The target is the bacterial tunicamycin resistance protein: MIVMINGSFGVGKTTVAKLLRDALTGSAIYDPEWAGMVMMRLPQWVNLKGSGTGDFQDIDLWRKSAVAGVRLFRLFASGPVIVPMTFSRRAYFDEIVIGLRCLDPELRVFCLKASLPTVKKRLVARGTRSEGPGAEWIARRIVECAEAHRDTHFGEPVETEDRTAREVAQDITTRLQRD

The starting antibody Fv, with its heavy chain (HC) and light chain (LC) each numbered sequentially: VH: DVQLQESGPSLVKPSQTLSLTCSVTGDSVTSLSWSWIRKFPGNRLEYMGYVYYEGDPYYNPSLKSRISITRDTSKNQYYLDLNSVTTEDTATYYCANTSEGYWGQGTLVTVSA VL: DIVLTQSPATLSVTPGNSVSLSCRASQSVYHNLHWYQQKSHESPRLLIKYVNTLESGIPSRFRGRGRGTRFRLSINSVETEDFGMYFCQQSEGDLYTFGGGTKLEIK

Modelled complex:
């Protein structure tokens, strides 16, 4: 089983993913963001599409490699593969979901939600920079996510406002076990 | 509390344009995707189309040549225009967001000479 | 278009008995299947999202199950307030569609 956890930067995806991994026997976390960070450091002679925007999601190679990475992790995991990602653009989200559904038709997609003020507060508490190019990109992305994630196209909504990460993870675990 | 209210004519003549307004309170017309759905005699429901939160519309292909869905952010309203109506367009029209389960009360529109 | 076929078209039941309604999709809608109730002269009311998640305020006698192309709505111990139309709705395709409905009526 593949469990995709969508949600804004600062919404708590990583914490919830770790709690889900602890609750789901034999599960593993695959986080494709680390591959994106590596690709953003590659020289331009590698000719990556979209590398000039600072957003690794624009890179065609990254989107394809994310699906491939999940495929590899499925070979070694004895239980669910948990995949935290941040999507606010329908085209990119659809490409990834189509790829993951080819691997596992039982794919479940959840979208963690919180108000924009709560997301900003959580990012500050995490030590996220408030200035510079990376901070401007994150500031734009959290606004994009706050708007987009009201649409259930981006996954089954899971409210995180005024809830602990354990309560959120338990909610998702319960939904997975109903079937 | 989110409330949706349809308004417009209850009787339209064939070949005319059906124009309806949905007034949204308790949420912004730019914060969700907003749709028009109609219920025919005989209880068949049809999605007519949506306007996405980004502003782009999506139309049911069966209506694409006749339908327009627009919005006015200053009035917090969105609109349906259905051109060249026939008696087959007689239905109860709802404004809605099905993701959140928000529905207007519905307005019956009869197309008759 | 993703066609949703509901059966039976009409279901007569004595209050207190349990019933089950079917919805079949022309192609996989995965978990993107929802259930609505519509009583006479009312707007549709969302009962269940994503196959089996009850909306707030919906009695626990309503239950959904299924995946892919085959879905069921069950009502344990039908009450007089439950009579009306029931629709399944999919949100997988770009065009959302409804089933033809099942009328639940008193026997």

Every structure and every shift in binding described here comes from computation, with nothing measured.

## Round 1: LC position 30

What follows from swapping Y to K at position 30 of the LC, in CDR-L1? Predicted affinity falls steeply, and the starting design remains the template.

LC Y30 rests against target R101 and P105. Lysine removes the ring and would bring a positive charge near R101, either of which could hurt. The model cannot place this variant reliably, so there are no new contacts to confirm the cause.

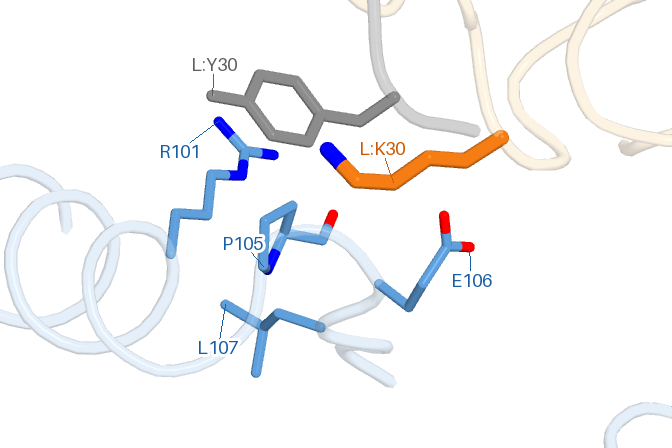
LC Y to K at position 30, with the old side chain gray, the new one orange and target residues, including R101 and P105, blue. The close-ups each come from a single predicted structure, whose polar contacts are dashed; a bond that most other predictions lack is treated as absent in the text.

## Round 2: LC unchanged, HC position 32

How does the design respond to L to G at position 32 of the HC, in CDR-H1? The result is a large predicted gain, and this variant becomes the template.

The leucine lies against target R150, whereas glycine makes a backbone-to-backbone hydrogen bond with target E147. HC Y50 also gains contact with target R90, and HC Y53 with target F154. Removing the side chain plausibly gives the loop the room or flexibility to settle against the target helix.

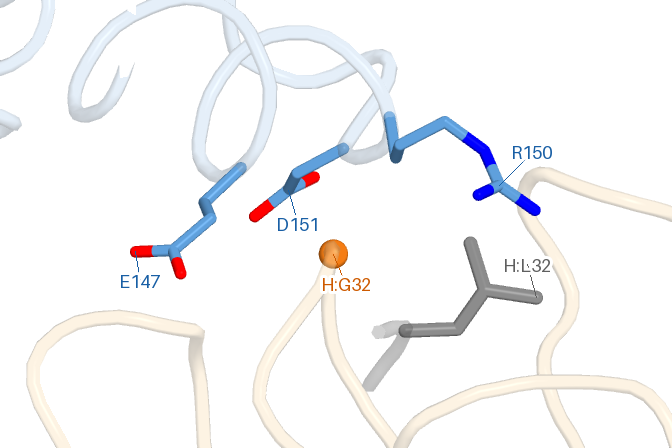
HC L to G at position 32, with target E147, R150 and D151.

## Round 3: HC position 32

What about G to K at position 32 of the HC? This swap is expected to reduce affinity greatly, so glycine stays.

Lysine finds no lasting partner, the backbone bond to target E147 disappears, and the binder shifts. HC D27 loses its salt bridge to target R150 and HC Y50 lets go of target R90, although LC R67 gains packing against target E106. With both leucine and lysine far behind glycine, this spot seems to have little room for bulk.

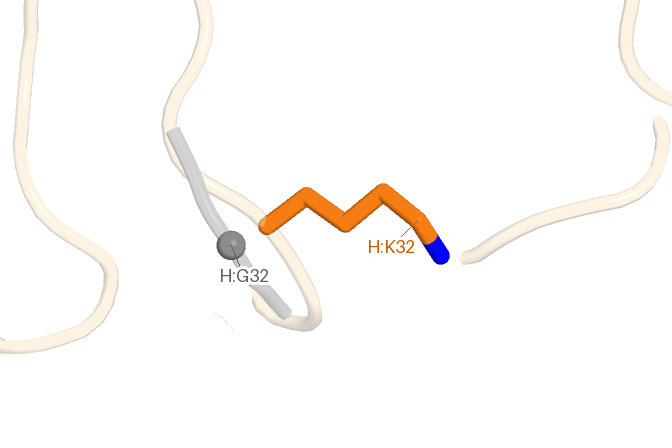
HC G to K at position 32, with the old binder laid onto the new pose and no target residue near enough to draw.

## Round 4: LC position 96

Where does Y to R at position 96 of the LC, in CDR-L3, leave the design? Predicted affinity is about level, and the template keeps its tyrosine.

That tyrosine only grazes target R90 and H153. Arginine forms a salt bridge with target D151 but sits near the positive R90. Elsewhere, HC Y58 and LC Y50 gain packing, while LC N52 loses its hydrogen bonds to target R178. These changes may simply cancel.

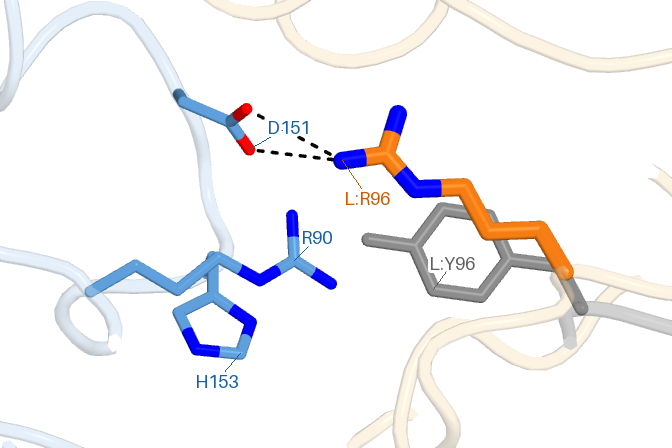
LC Y to R at position 96, with target R90, D151 and H153.

## Round 5: LC position 94

What comes of D to Y at position 94 of the LC, also in CDR-L3? The model sees little difference, and the swap is set aside.

The aspartate pairs with target R90 but lies near a like charge, the target's own D94. Tyrosine leans on both and hydrogen bonds to target D94, while LC Y30 loses touch with target P105. Giving up a salt bridge for packing and less repulsion appears to be an even trade.

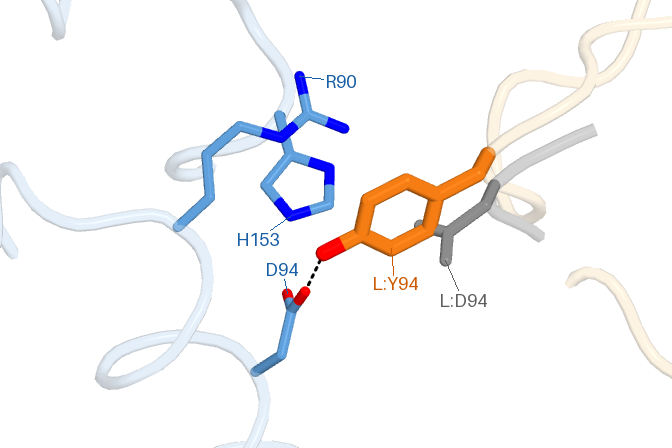
LC D to Y at position 94, with target R90, D94 and H153.

## Round 6: LC position 31

How does H to R at position 31 of the LC, in CDR-L1, play out? Predicted affinity rises, and the swap joins HC G32 in the template.

Histidine sits against target R108. Arginine keeps that contact and adds salt bridges to target E156 and D179, while LC Y50 gains packing on target T152. The positive target residues R108 and R178 are close, but reaching the acids seems to outweigh any repulsion.

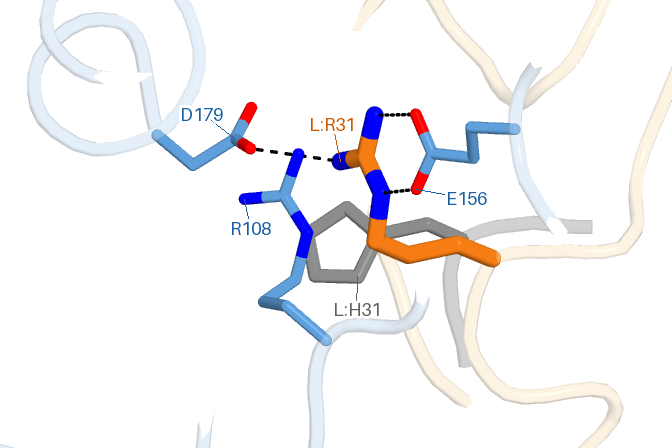
LC H to R at position 31, with target R108, E156 and D179.

## Round 7: HC position 52

What is the effect of Y to D at position 52 of the HC, in CDR-H2? Predicted binding hardly moves, so the template is unchanged.

The ring's contact with target R90 is lost, and aspartate forms no stable replacement despite its complementary charge. Other residues may compensate: HC Y58 meets R90, and HC T30 and S33 hydrogen bond to target E147 and D151, respectively.

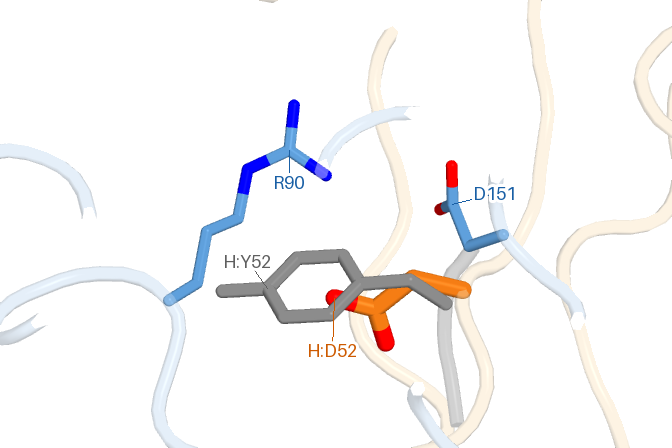
HC Y to D at position 52, with target R90 and D151.

## Round 8: LC position 31

What happens with R to Y at position 31 of the LC? In the model it scores below the template, and arginine is retained.

Tyrosine still lies against target R108 and adds a hydrogen bond to target E106, but the salt bridges to target E156 and D179 are gone. Histidine, arginine and tyrosine all touch R108, so charge pairing is the likeliest source of arginine's advantage.

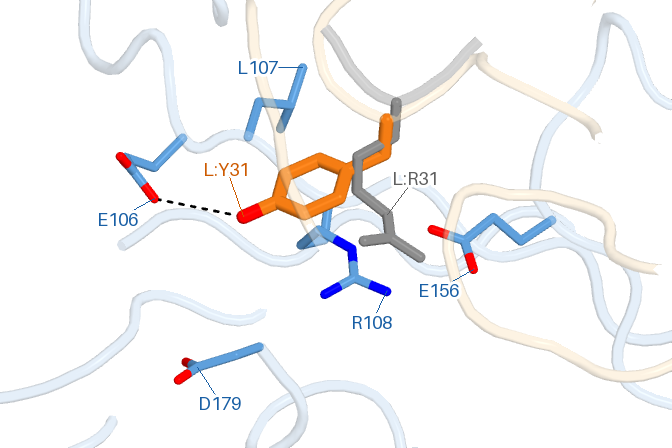
LC R to Y at position 31, with target E106, R108, E156 and D179.

## Round 9: LC position 50

How does Y to R at position 50 of the LC, in CDR-L2, fare? It brings a predicted loss and is not carried forward.

Both residues hydrogen bond to the backbone of target T152. Tyrosine, however, spreads across target T152, E156 and P157, while arginine packs against E156 alone. HC Y53 also loses contact with target F154. A broad ring apparently suits this patch better than a flexible, charged chain, even with an acid nearby.

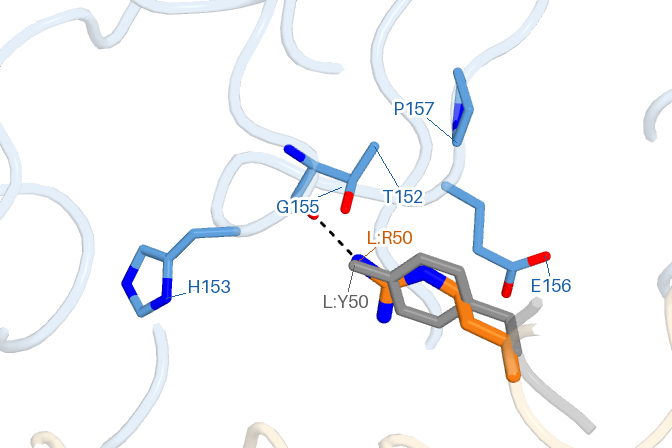
LC Y to R at position 50, with target T152, E156 and P157.

## Round 10: LC position 32

What does N to R at position 32 of the LC, in CDR-L1, do? It is expected to enhance affinity, and the template takes it up.

Asparagine only brushes target R101. The longer arginine reaches the backbone of target H153 and hydrogen bonds to it, while LC Y50 gains contact with target G155. Together these probably repay the cost of placing a positive charge near R101.

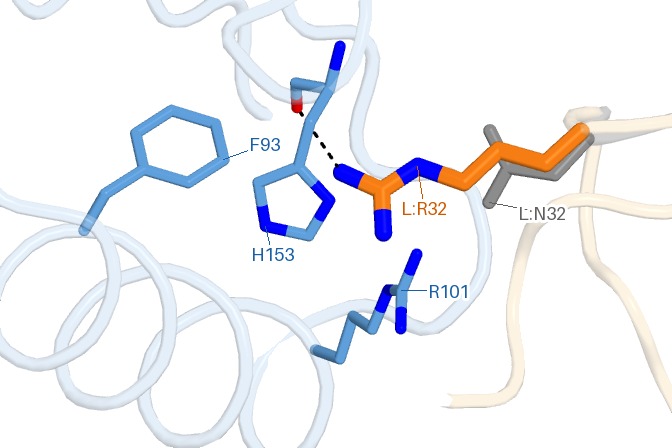
LC N to R at position 32, with target F93, R101 and H153.

## Round 11: HC position 100

How does E to Y at position 100 of the HC, in CDR-H3, compare? Predicted affinity holds roughly steady, and glutamate stays.

Salt bridges to target K113 and R150 give way to a hydrogen bond with K113 and packing against R150. LC R32 gains packing on target H153, while HC S99 loses contact with target D151 and LC Y50 with target G155. Tyrosine seems to serve the same partners about equally well through different chemistry.

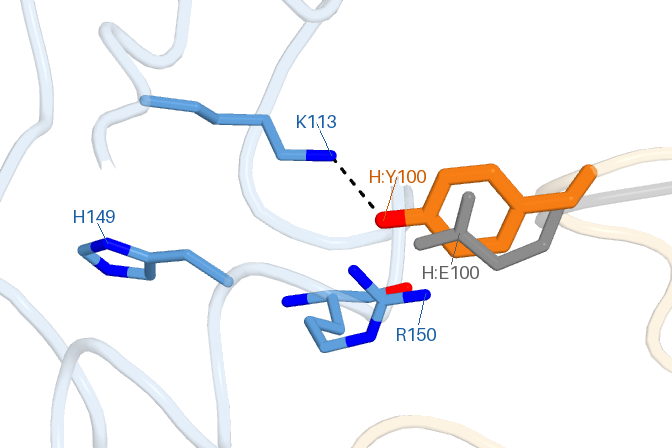
HC E to Y at position 100, with target K113, H149 and R150.

## Round 12: HC position 54

What results from E to S at position 54 of the HC, in CDR-H2? By the model, the variant is about as likely to bind as the template, which stands.

Glutamate lies along target R89 and forms a salt bridge with it. Serine makes no persistent contact, and HC S33 loses its packing on target D151. The contacts do not explain why these losses cost so little.

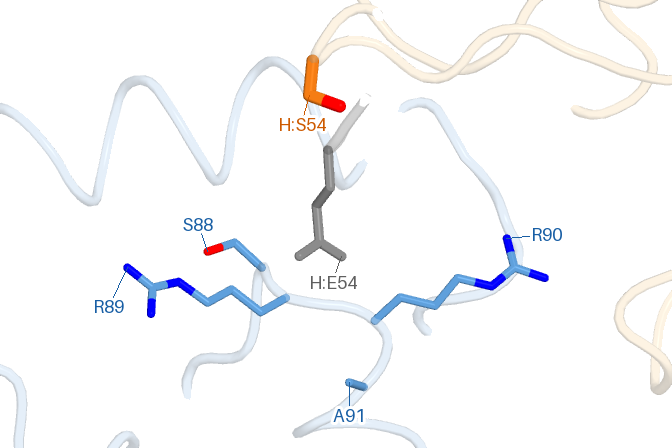
HC E to S at position 54, with target S88, R89, R90 and A91.

## Round 13: LC position 53

Where does T to D at position 53 of the LC, in CDR-L2, lead? There is no clear predicted gain or loss, so threonine remains.

A hydrogen bond to target R178 is exchanged for a salt bridge to target R175. LC R32 and framework residue LC R67 also gain packing on target H153 and E106, respectively. One polar link to this helix may be about as useful as the other.

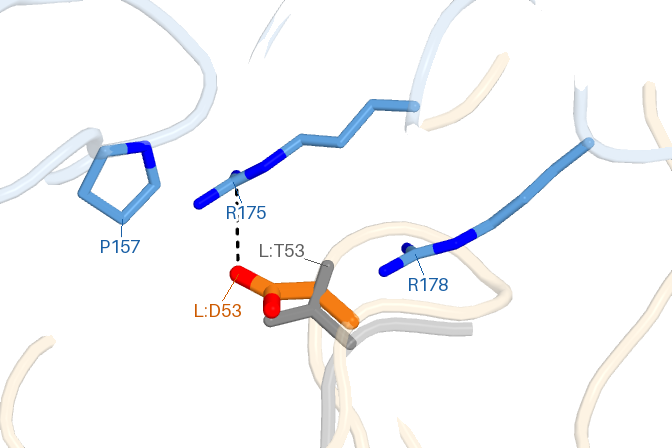
LC T to D at position 53, with target P157, R175 and R178.

## Round 14: LC position 30

What does the model make of Y to F at position 30 of the LC? The variant scores about even with the template, which keeps tyrosine.

Both rings rest against target R101, so the hydroxyl looks dispensable. Set beside the steep predicted loss with lysine, this suggests that an uncharged aromatic face is what suits the position.

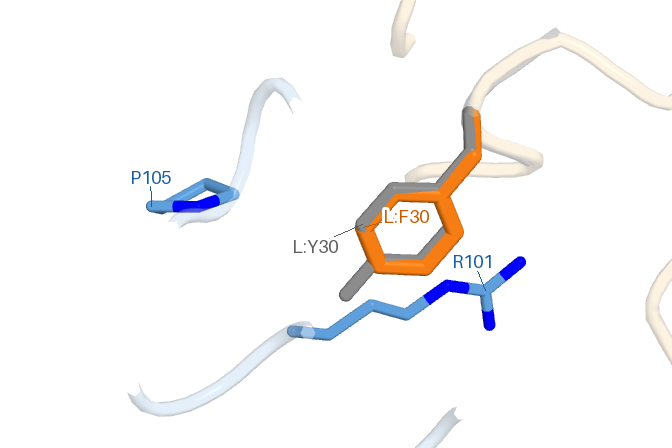
LC Y to F at position 30, with target R101 and P105.

## The resulting design

The best design carries HC G32, LC R31 and LC R32. Its predicted affinity is far above that of the start, and its interface is modelled with confidence.

Its sequence is: VH: DVQLQESGPSLVKPSQTLSLTCSVTGDSVTSGSWSWIRKFPGNRLEYMGYVYYEGDPYYNPSLKSRISITRDTSKNQYYLDLNSVTTEDTATYYCANTSEGYWGQGTLVTVSA VL: DIVLTQSPATLSVTPGNSVSLSCRASQSVYRRLHWYQQKSHESPRLLIKYVNTLESGIPSRFRGRGRGTRFRLSINSVETEDFGMYFCQQSEGDLYTFGGGTKLEIK

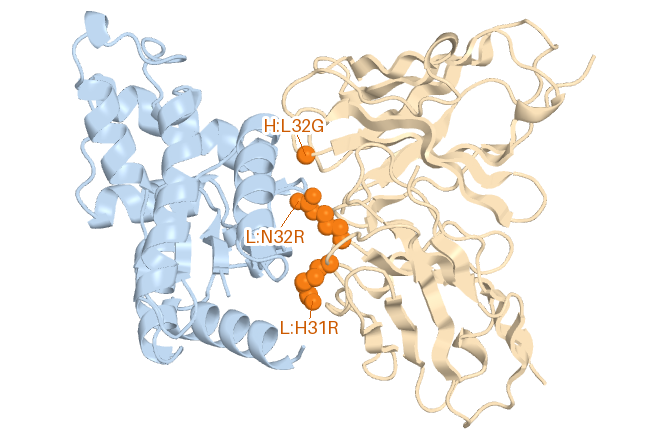
The whole final complex, with the target pale blue, the binder pale orange and the side chains that differ from the start as orange spheres.

## What this target wants

The predictions favor glycine at HC 32, where the backbone bonds to target E147. They favor arginine at LC 31, which pairs with target E156, and at LC 32, which reaches the backbone of target H153. Aromatic rings are preferred at LC 30, where tyrosine or phenylalanine meets target R101, and at LC 50, where tyrosine covers target T152 and G155 through P157.

HC 52, 54 and 100 and LC 53, 94 and 96 each tolerate the one alternative tried, so a salt bridge gained or lost need not move predicted affinity. The choices to avoid, by the model, are bulky residues such as leucine or lysine at HC 32, lysine at LC 30, arginine at LC 50, and histidine or tyrosine in place of arginine at LC 31.